# Varying a minibinder against HlyU

The target was the transcriptional activator HlyU from Hyphomicrobiales.

Target sequence: MGLGKIISGLFGGSGGASGSDAGPGSGISVEHKGFTIRPTPRQADGQWQVVGVISREIDGELREETFIRADKCASADEAVEMTLRKGRQIIDEQGMRLFSK

Starting binder sequence: SKSFKELVKELLEKVAKQYDIYISNGQKEKARQYVIKELQNFLNENKEYAGKYDLYDAVKDAAVFLENKEFEPFENAVSSYLRIL

The two are predicted to dock like this:
């Protein structure tokens, strides 16, 4: 059995369920220390969740890790800004370990 | 001596294992209450890392997800951190 039952590590699942117009952060990405941060804020209950994707090409293969934070913002622009800030913090702390396993 | 990163890894492995056991037994509320308590105890015991590691905030967010009964975000967050830690 090993570790407990863990749902897939990529958070990609439910973005389409909201039915709301998604537009914020479209086409925006920021590079930080060789990684790319792509904000993908998700509207939930009239607020915007902080969601983003950190990616890097390793050995010719694109590797991605999604992060979601409990912070919710009143506007999509705030969510984008917070996602970029959190993404940079995650990269600063984890570095290449984001994709080592 | 263990780094903070290692402490968080051990915490998440422990709570994920017991969480899954409770869930498999149909005990969703027990799973929620158990994990909230463990994460909050960890945060209280490790306050010196608050403000120093984004990972501390990640543990706090996991507890907030469950406080709000947002099980899928909780499960996804824990899975992601266990993969990278």

The structures and binding effects described here may be plausible, but all were computed rather than measured.

## Trial 1: p.Lys5Leu/p.Asp20Ser

Binder residues Lys5 and Asp20 sat in helix 1, with unknown contacts because the starting design could not be placed reliably on HlyU. Consider p.Lys5Leu/p.Asp20Ser, which worsened predicted binding. The variant's placement was also uncertain, so contacts offered no explanation, and the start remained the baseline.

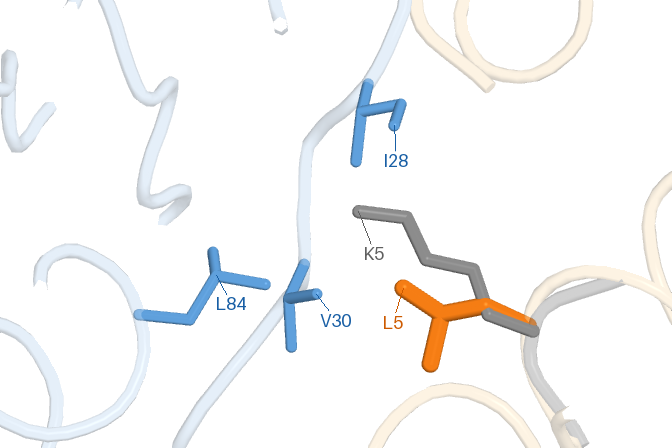
An overlay of p.Lys5Leu near target Ile28, Val30 and Leu84, with the old side chain gray, the new one orange and target residues blue. Only one of the repeated predictions is pictured each time, with dashes for its possible hydrogen bonds; a bond that most other predictions lack is treated as absent in the text.

## Trial 2: p.Ser80Gln

Ser80, in the binder's helix 4, likewise had no assignable partners. The prediction for p.Ser80Gln was that binding went up sharply, and this variant became the baseline. The binder now had a credible position, with Gln80 hydrogen bonding to target Glu65 and the backbone of Thr66. Those bonds may have helped settle helix 4 against the target strand, though they did not show that only glutamine could serve.

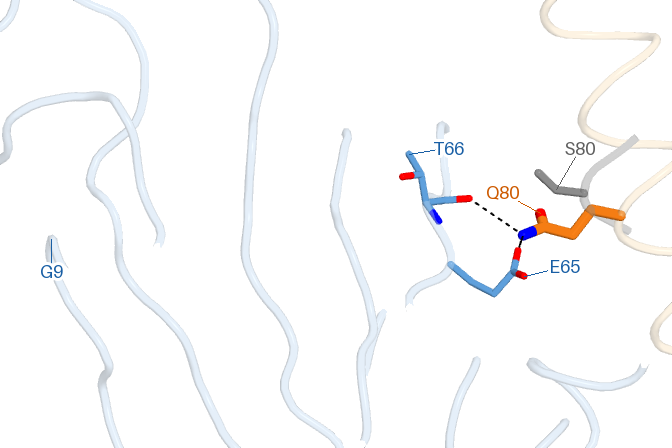
The p.Ser80Gln change beside target Gly9, Glu65 and Thr66.

## Trial 3: p.Tyr53His/p.Ile84Ser

The binder's loop residue Tyr53 grazed target Glu93. Ile84, in helix 4, rested against target Gln94, Arg97 and Leu98, and its backbone hydrogen bonded to Arg97. With p.Tyr53His/p.Ile84Ser in this binder, predicted binding went far down. No reliable complex emerged. Trading a hydrophobic side chain for small, polar serine could have undone the packing, but the two changes were not tested apart.

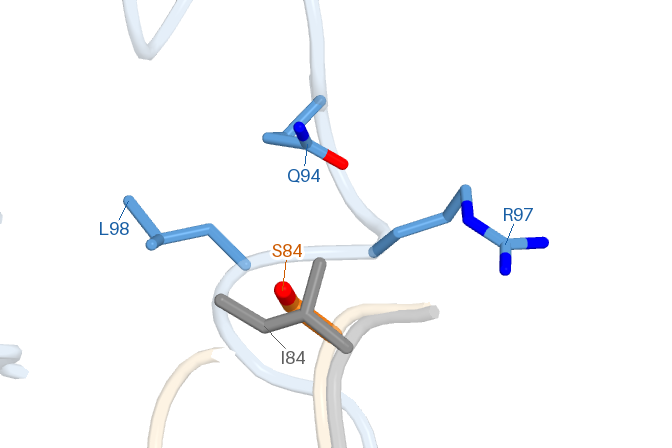
An overlay of p.Ile84Ser near target Gln94, Arg97 and Leu98.

## Trial 4: p.Arg83Pro

Binder Arg83, in helix 4, formed a salt bridge with target Glu65, hydrogen bonded to the backbones of Leu98 and Ser100, and lay against Ser100 and Lys101. In the model, p.Arg83Pro seemed to hurt binding badly. The binder's position became uncertain. Proline lacks both arginine's charge and the backbone NH that a helix uses, so it probably cost contacts and local structure together.

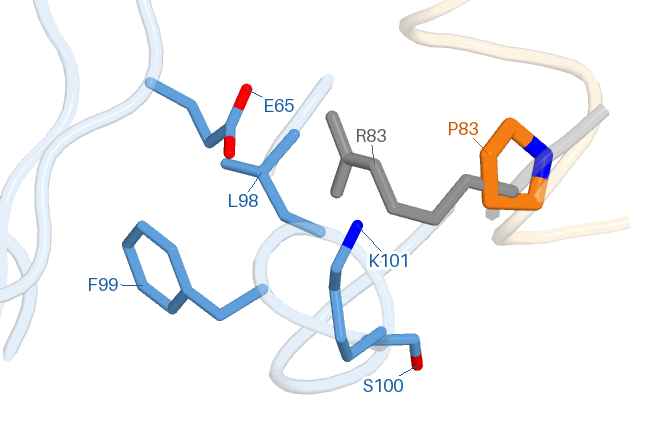
An overlay of p.Arg83Pro near target Glu65, Leu98, Ser100 and Lys101.

## Trial 5: p.Val59Ala

Val59, in the binder's helix 3, had no consistent contact with HlyU. When it came to p.Val59Ala, predicted binding got much worse. The variant had no dependable placement, which direct contacts could not explain. Valine may have supported the binder's own core in a way that the smaller alanine could not.

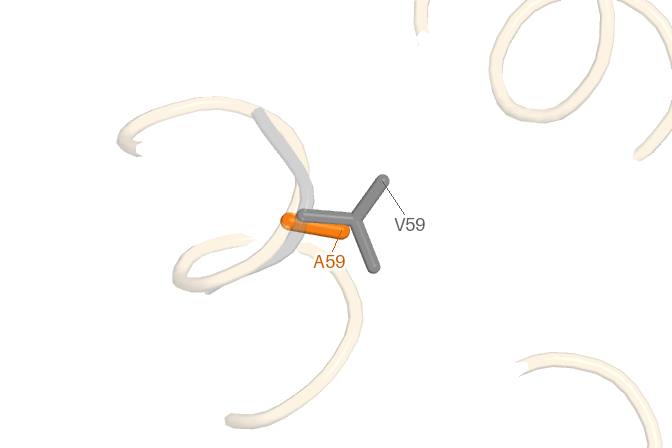
An overlay of p.Val59Ala, with no target residue close enough to draw.

## Trial 6: p.Asp61Ile

Binder Asp61, in helix 3, nestled against target Arg69 and Ala70, making a salt bridge to the first and a hydrogen bond to the backbone of the second. The target's like-charged Asp71 lay nearby. The p.Asp61Ile change made predicted binding far weaker. No trustworthy complex remained. Isoleucine's side chain can form neither polar link, a loss that likely outweighed any relief from repulsion.

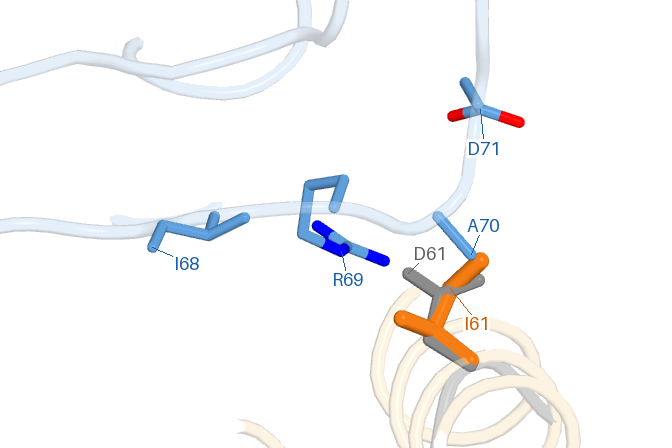
An overlay of p.Asp61Ile near target Ile68, Arg69, Ala70 and Asp71.

## Trial 7: p.Ile84Val

This trial shortened binder Ile84, which leaned on target Gln94, Arg97 and Leu98, by one carbon. Consider p.Ile84Val, which greatly worsened computed binding. The binder could no longer be placed with confidence. Since valine is also branched and hydrophobic, this patch appeared to need a close fit as well as a nonpolar partner.

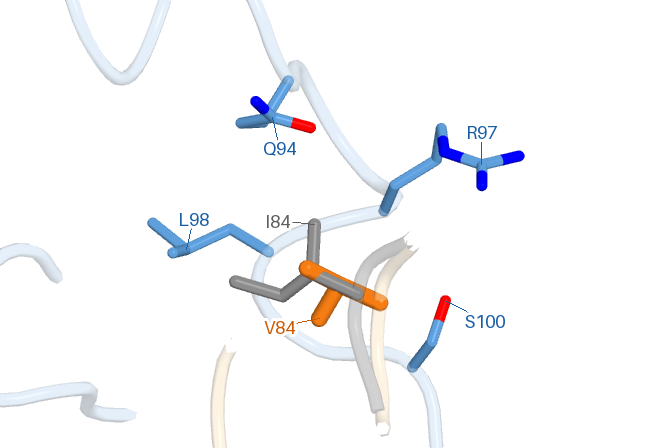
An overlay of p.Ile84Val near target Gln94, Arg97 and Leu98.

## Trial 8: p.Asp54Val/p.Ile84Tyr

Binder Asp54, in helix 3, formed a salt bridge with target Arg69, touched Gln89 and hydrogen bonded through its backbone to the like-charged Glu93. Binder Ile84 occupied the patch around target Leu98. The call for p.Asp54Val/p.Ile84Tyr was that predicted binding fell steeply. The complex was left unresolved. The lost charge, the bulky tyrosine or both could have been responsible.

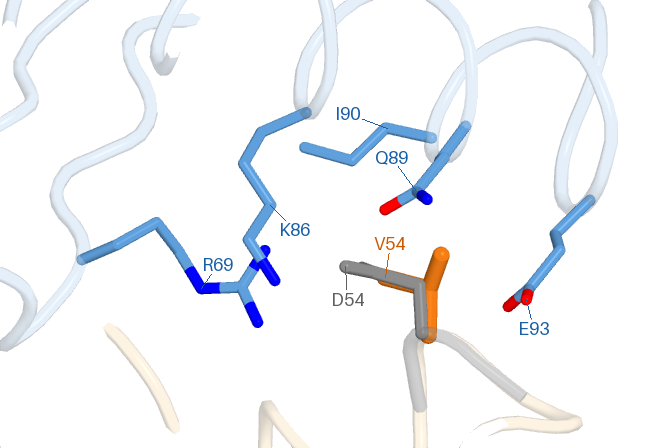
An overlay of p.Asp54Val near target Arg69, Gln89 and Glu93.

## Trial 9: p.Asp57Leu/p.Ala58Glu

In the binder's helix 3, Asp57 made a salt bridge with target Lys86, and Ala58 just brushed target Arg69. Once p.Asp57Leu/p.Ala58Glu was made, expected binding went down a long way. No convincing arrangement was found. Moving an acid one residue along a helix turns it by about 100 degrees, so the new glutamate may have been unable to stand in for the aspartate, although either change could have done the damage.

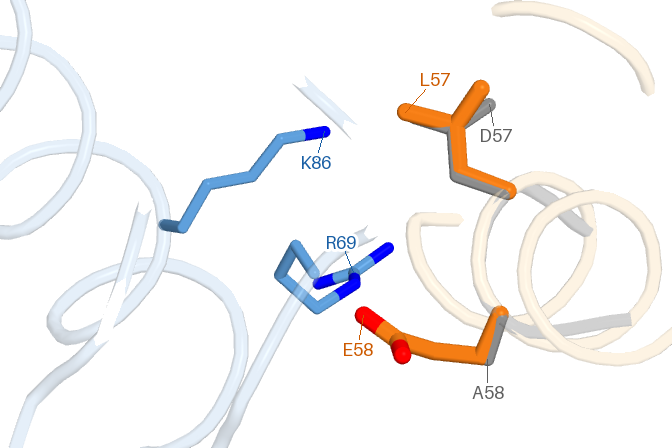
An overlay of p.Asp57Leu/p.Ala58Glu near target Arg69 and Lys86.

## Trial 10: p.Lys5Arg/p.Ala58Met

Binder Lys5 hydrogen bonded to the backbone of target Glu93, while binder Ala58 skimmed target Arg69. In the prediction, p.Lys5Arg/p.Ala58Met seemed about neutral for binding, and the baseline stayed as it was.

Arg5 hydrogen bonded to target Gln94 and lay against the like-charged Arg97, while Met58 still made only glancing contact. Elsewhere, binder Asp20 gained a bond to the backbone of target Ile7, but binder Arg83 and Ile84 lost bonds to target Ser100 and Arg97, respectively. Gains and losses plausibly cancelled.

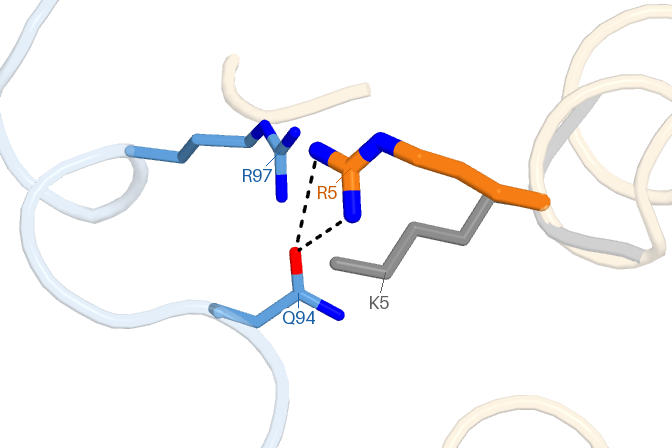
An overlay of p.Lys5Arg near target Gln94 and Arg97.

## Trial 11: p.Asp57Glu/p.Arg83Tyr

Binder Asp57 and Arg83 formed salt bridges with target Lys86 and Glu65, respectively. As for p.Asp57Glu/p.Arg83Tyr, modelled binding got far worse. The variant had no reliable position. Glutamate kept its site's charge whereas tyrosine did not, making position 83 the likelier cause, though the longer acid could also have fitted poorly.

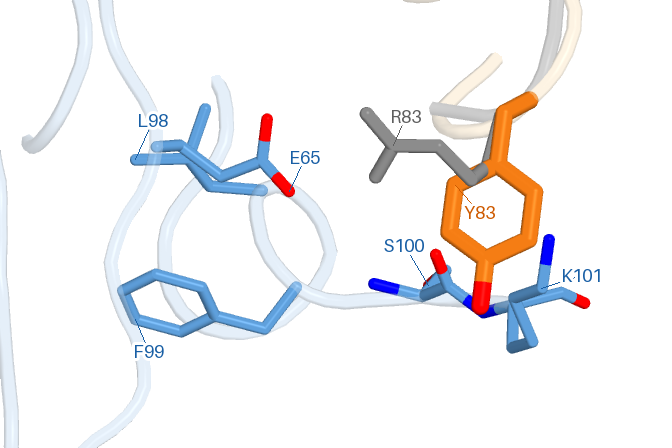
An overlay of p.Arg83Tyr near target Glu65, Leu98, Ser100 and Lys101.

## Trial 12: p.Asp54Asn/p.Leu85Ile

Binder Asp54 paired with target Arg69, and the binder's terminal Leu85 hydrogen bonded through its backbone to target Arg97. Together, p.Asp54Asn/p.Leu85Ile made predicted binding weaker. Asn54 still touched target Gln89 and Glu93 but held Arg69 with a hydrogen bond in place of the salt bridge. Ile85 lost the backbone bond and only grazed target Gln94 and Arg97. Either weakened link might account for the decline.

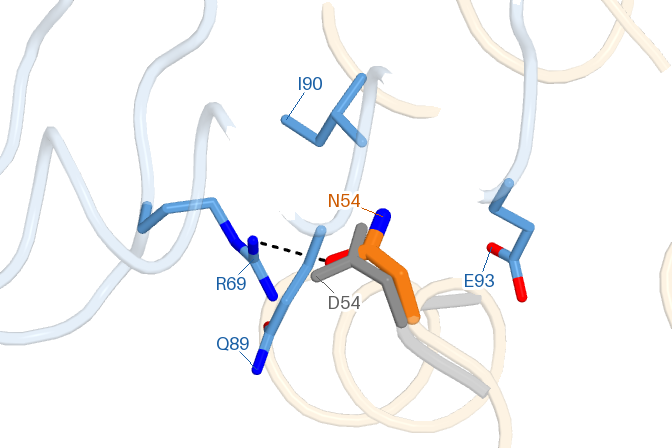
An overlay of p.Asp54Asn near target Arg69, Gln89 and Glu93.

## Trial 13: p.Asn76Ile

Asn76, in the binder's helix 4, had no lasting contact with the target. Consider p.Asn76Ile, which greatly improved predicted binding and joined Gln80 in the baseline.

Ile76 packed against target Phe11 and Ile68, and covering those nonpolar side chains was the likely benefit. Binder Glu72 also gained a salt bridge with target Arg42. The improvement came even though binder Asp57 lost its bridge to target Lys86, and binder Lys5 and Lys9 now sat near positive target residues.

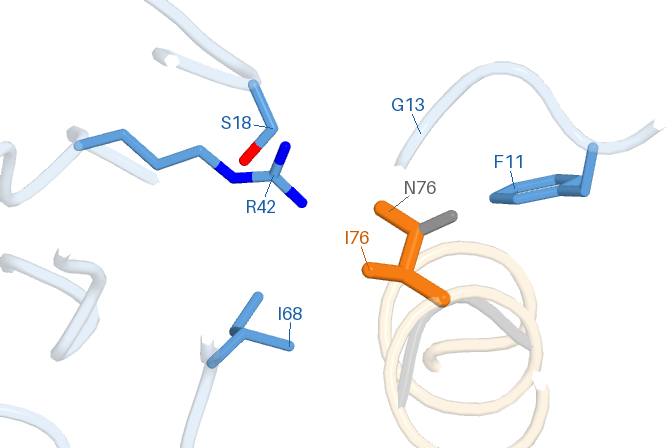
An overlay of p.Asn76Ile near target Phe11, Arg42 and Ile68.

## Trial 14: p.Phe65Met

Binder Phe65, in helix 3, lay across target Ile68, Arg69 and Ala70. The computed verdict on p.Phe65Met was that binding dropped heavily. Met65 touched the same residues, while binder Gln80 lost its bond to the backbone of target Thr66. These contacts hardly explained so large a drop. Perhaps a flat, rigid ring covered the strand better than a flexible chain.

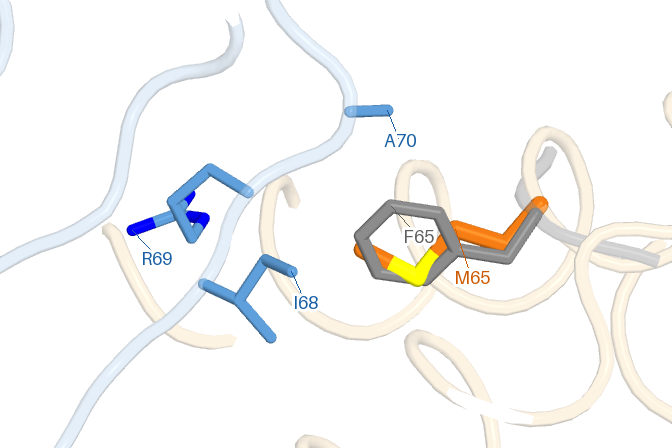
The p.Phe65Met change beside target Ile68, Arg69 and Ala70.

## Trial 15: p.Asp61Met

In this baseline, binder Asp61 still held target Arg69 and the backbone of Ala70. With p.Asp61Met in place, predicted binding went down sharply. The binder's placement became doubtful. Methionine is flexible and comfortable in helices, so missing polar bonds seemed a better explanation than awkward shape.

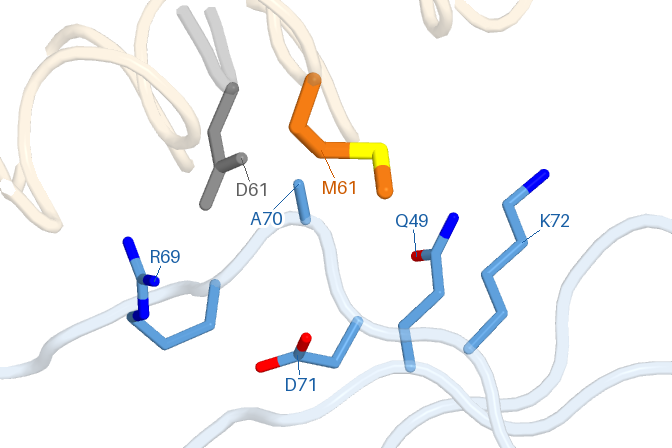
The p.Asp61Met change beside target Arg69, Ala70 and Asp71.

## Trial 16: p.Asp61Tyr

An aromatic side chain next replaced binder Asp61, the partner of target Arg69 and Ala70. By prediction, p.Asp61Tyr seemed to hurt binding severely. Again there was no well-defined complex. Tyrosine's hydroxyl can hydrogen bond, but it is uncharged and far from the backbone. All three substitutions pointed to a need for a compact acid here.

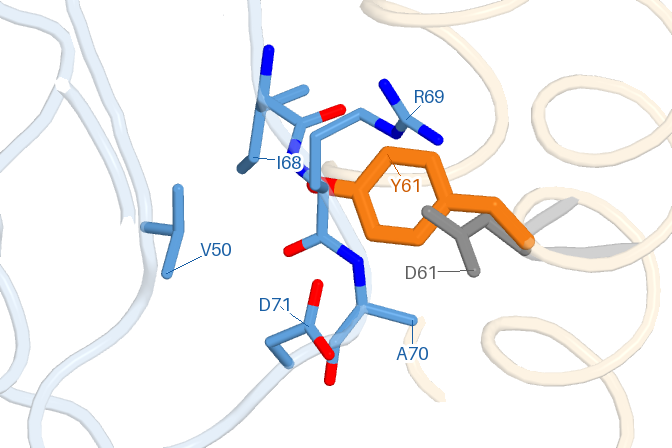
An overlay of p.Asp61Tyr near target Ile68, Arg69, Ala70 and Asp71.

## Trial 17: p.Lys5Arg/p.Gln80Ser

Binder Lys5 bonded to the backbone of target Glu93, near the like-charged Arg97. Binder Gln80 now bonded to the backbone of target Thr66 and touched Phe67. When it came to p.Lys5Arg/p.Gln80Ser, predicted binding got better, and both changes entered the baseline.

Arg5 again hydrogen bonded to target Gln94 and rested on Arg97. Ser80, the starting residue, bonded to both target Glu65 and the Thr66 backbone, and binder Asp61 regained its packing against target Arg69. With Ile76 present, a short polar side chain may have been enough at position 80, but neither change could be credited alone.

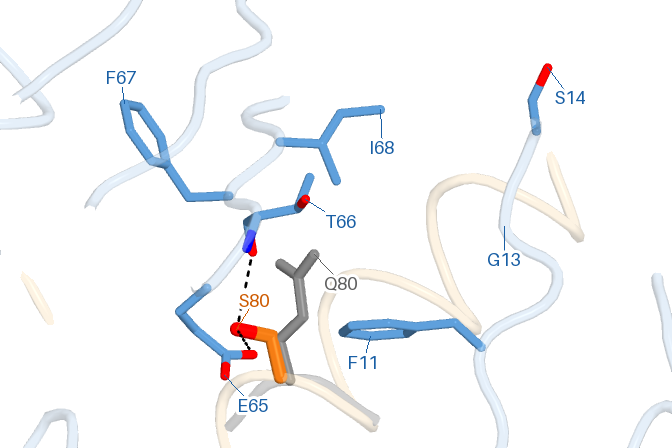
The p.Gln80Ser change beside target Glu65, Thr66 and Phe67.

## Trial 18: p.Ile23Gln/p.Glu70Thr

Binder Ile23, in helix 1, had no regular target partner, while the loop residue Glu70 formed a salt bridge with target Lys72. The pair p.Ile23Gln/p.Glu70Thr made expected binding much weaker. The complex could not be modelled reliably. Threonine removed a complementary charge, and glutamine may have disturbed the binder's internal packing, so either could have mattered.

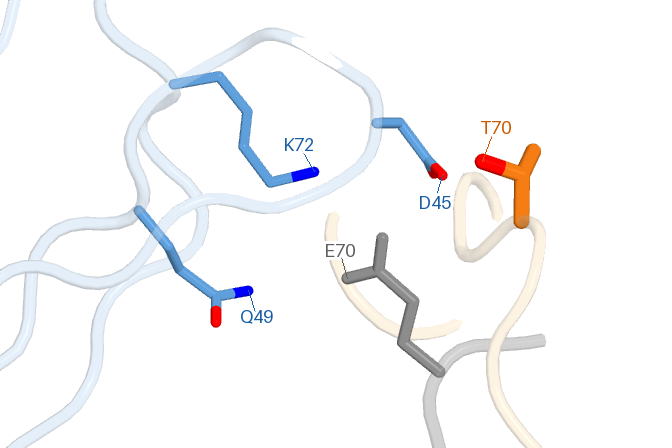
An overlay of p.Glu70Thr near target Asp45, Gln49 and Lys72.

## The best design and what the predictions favored

The best design overall came from trial 17. It had a confidently modelled interface and far better predicted binding than the start, from which it differed only by p.Lys5Arg/p.Asn76Ile.

Final binder sequence: SKSFRELVKELLEKVAKQYDIYISNGQKEKARQYVIKELQNFLNENKEYAGKYDLYDAVKDAAVFLENKEFEPFEIAVSSYLRIL

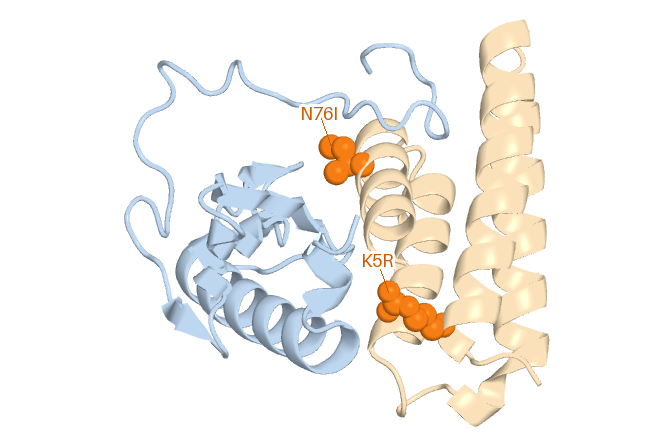
The whole final complex, with the target pale blue, the binder pale orange and the side chains changed by p.Lys5Arg/p.Asn76Ile as orange spheres.

The predictions favored well-fitted hydrophobic side chains on binder helices 3 and 4: isoleucine at 76 and phenylalanine at 65 against target Ile68, and isoleucine at 84 against target Gln94 and Leu98. Binder Ala16, Tyr19, Phe74 and Val78 also gathered around target Ile6, though they were never varied.

They also favored matched charges, most clearly binder Asp61 against target Arg69. Binder Asp54 shared that arginine, while Arg83 met target Glu65 and Glu70 met target Lys72, but the evidence for these came from paired changes or a proline. Position 80 suited a hydrogen-bonding side chain, with the best design combining serine there with arginine at 5.

The predictions argued against removing those charges, putting proline in helix 4, giving up the ring at 65 or resizing Ile84. They also favored keeping Val59, which mattered even without a steady contact to HlyU.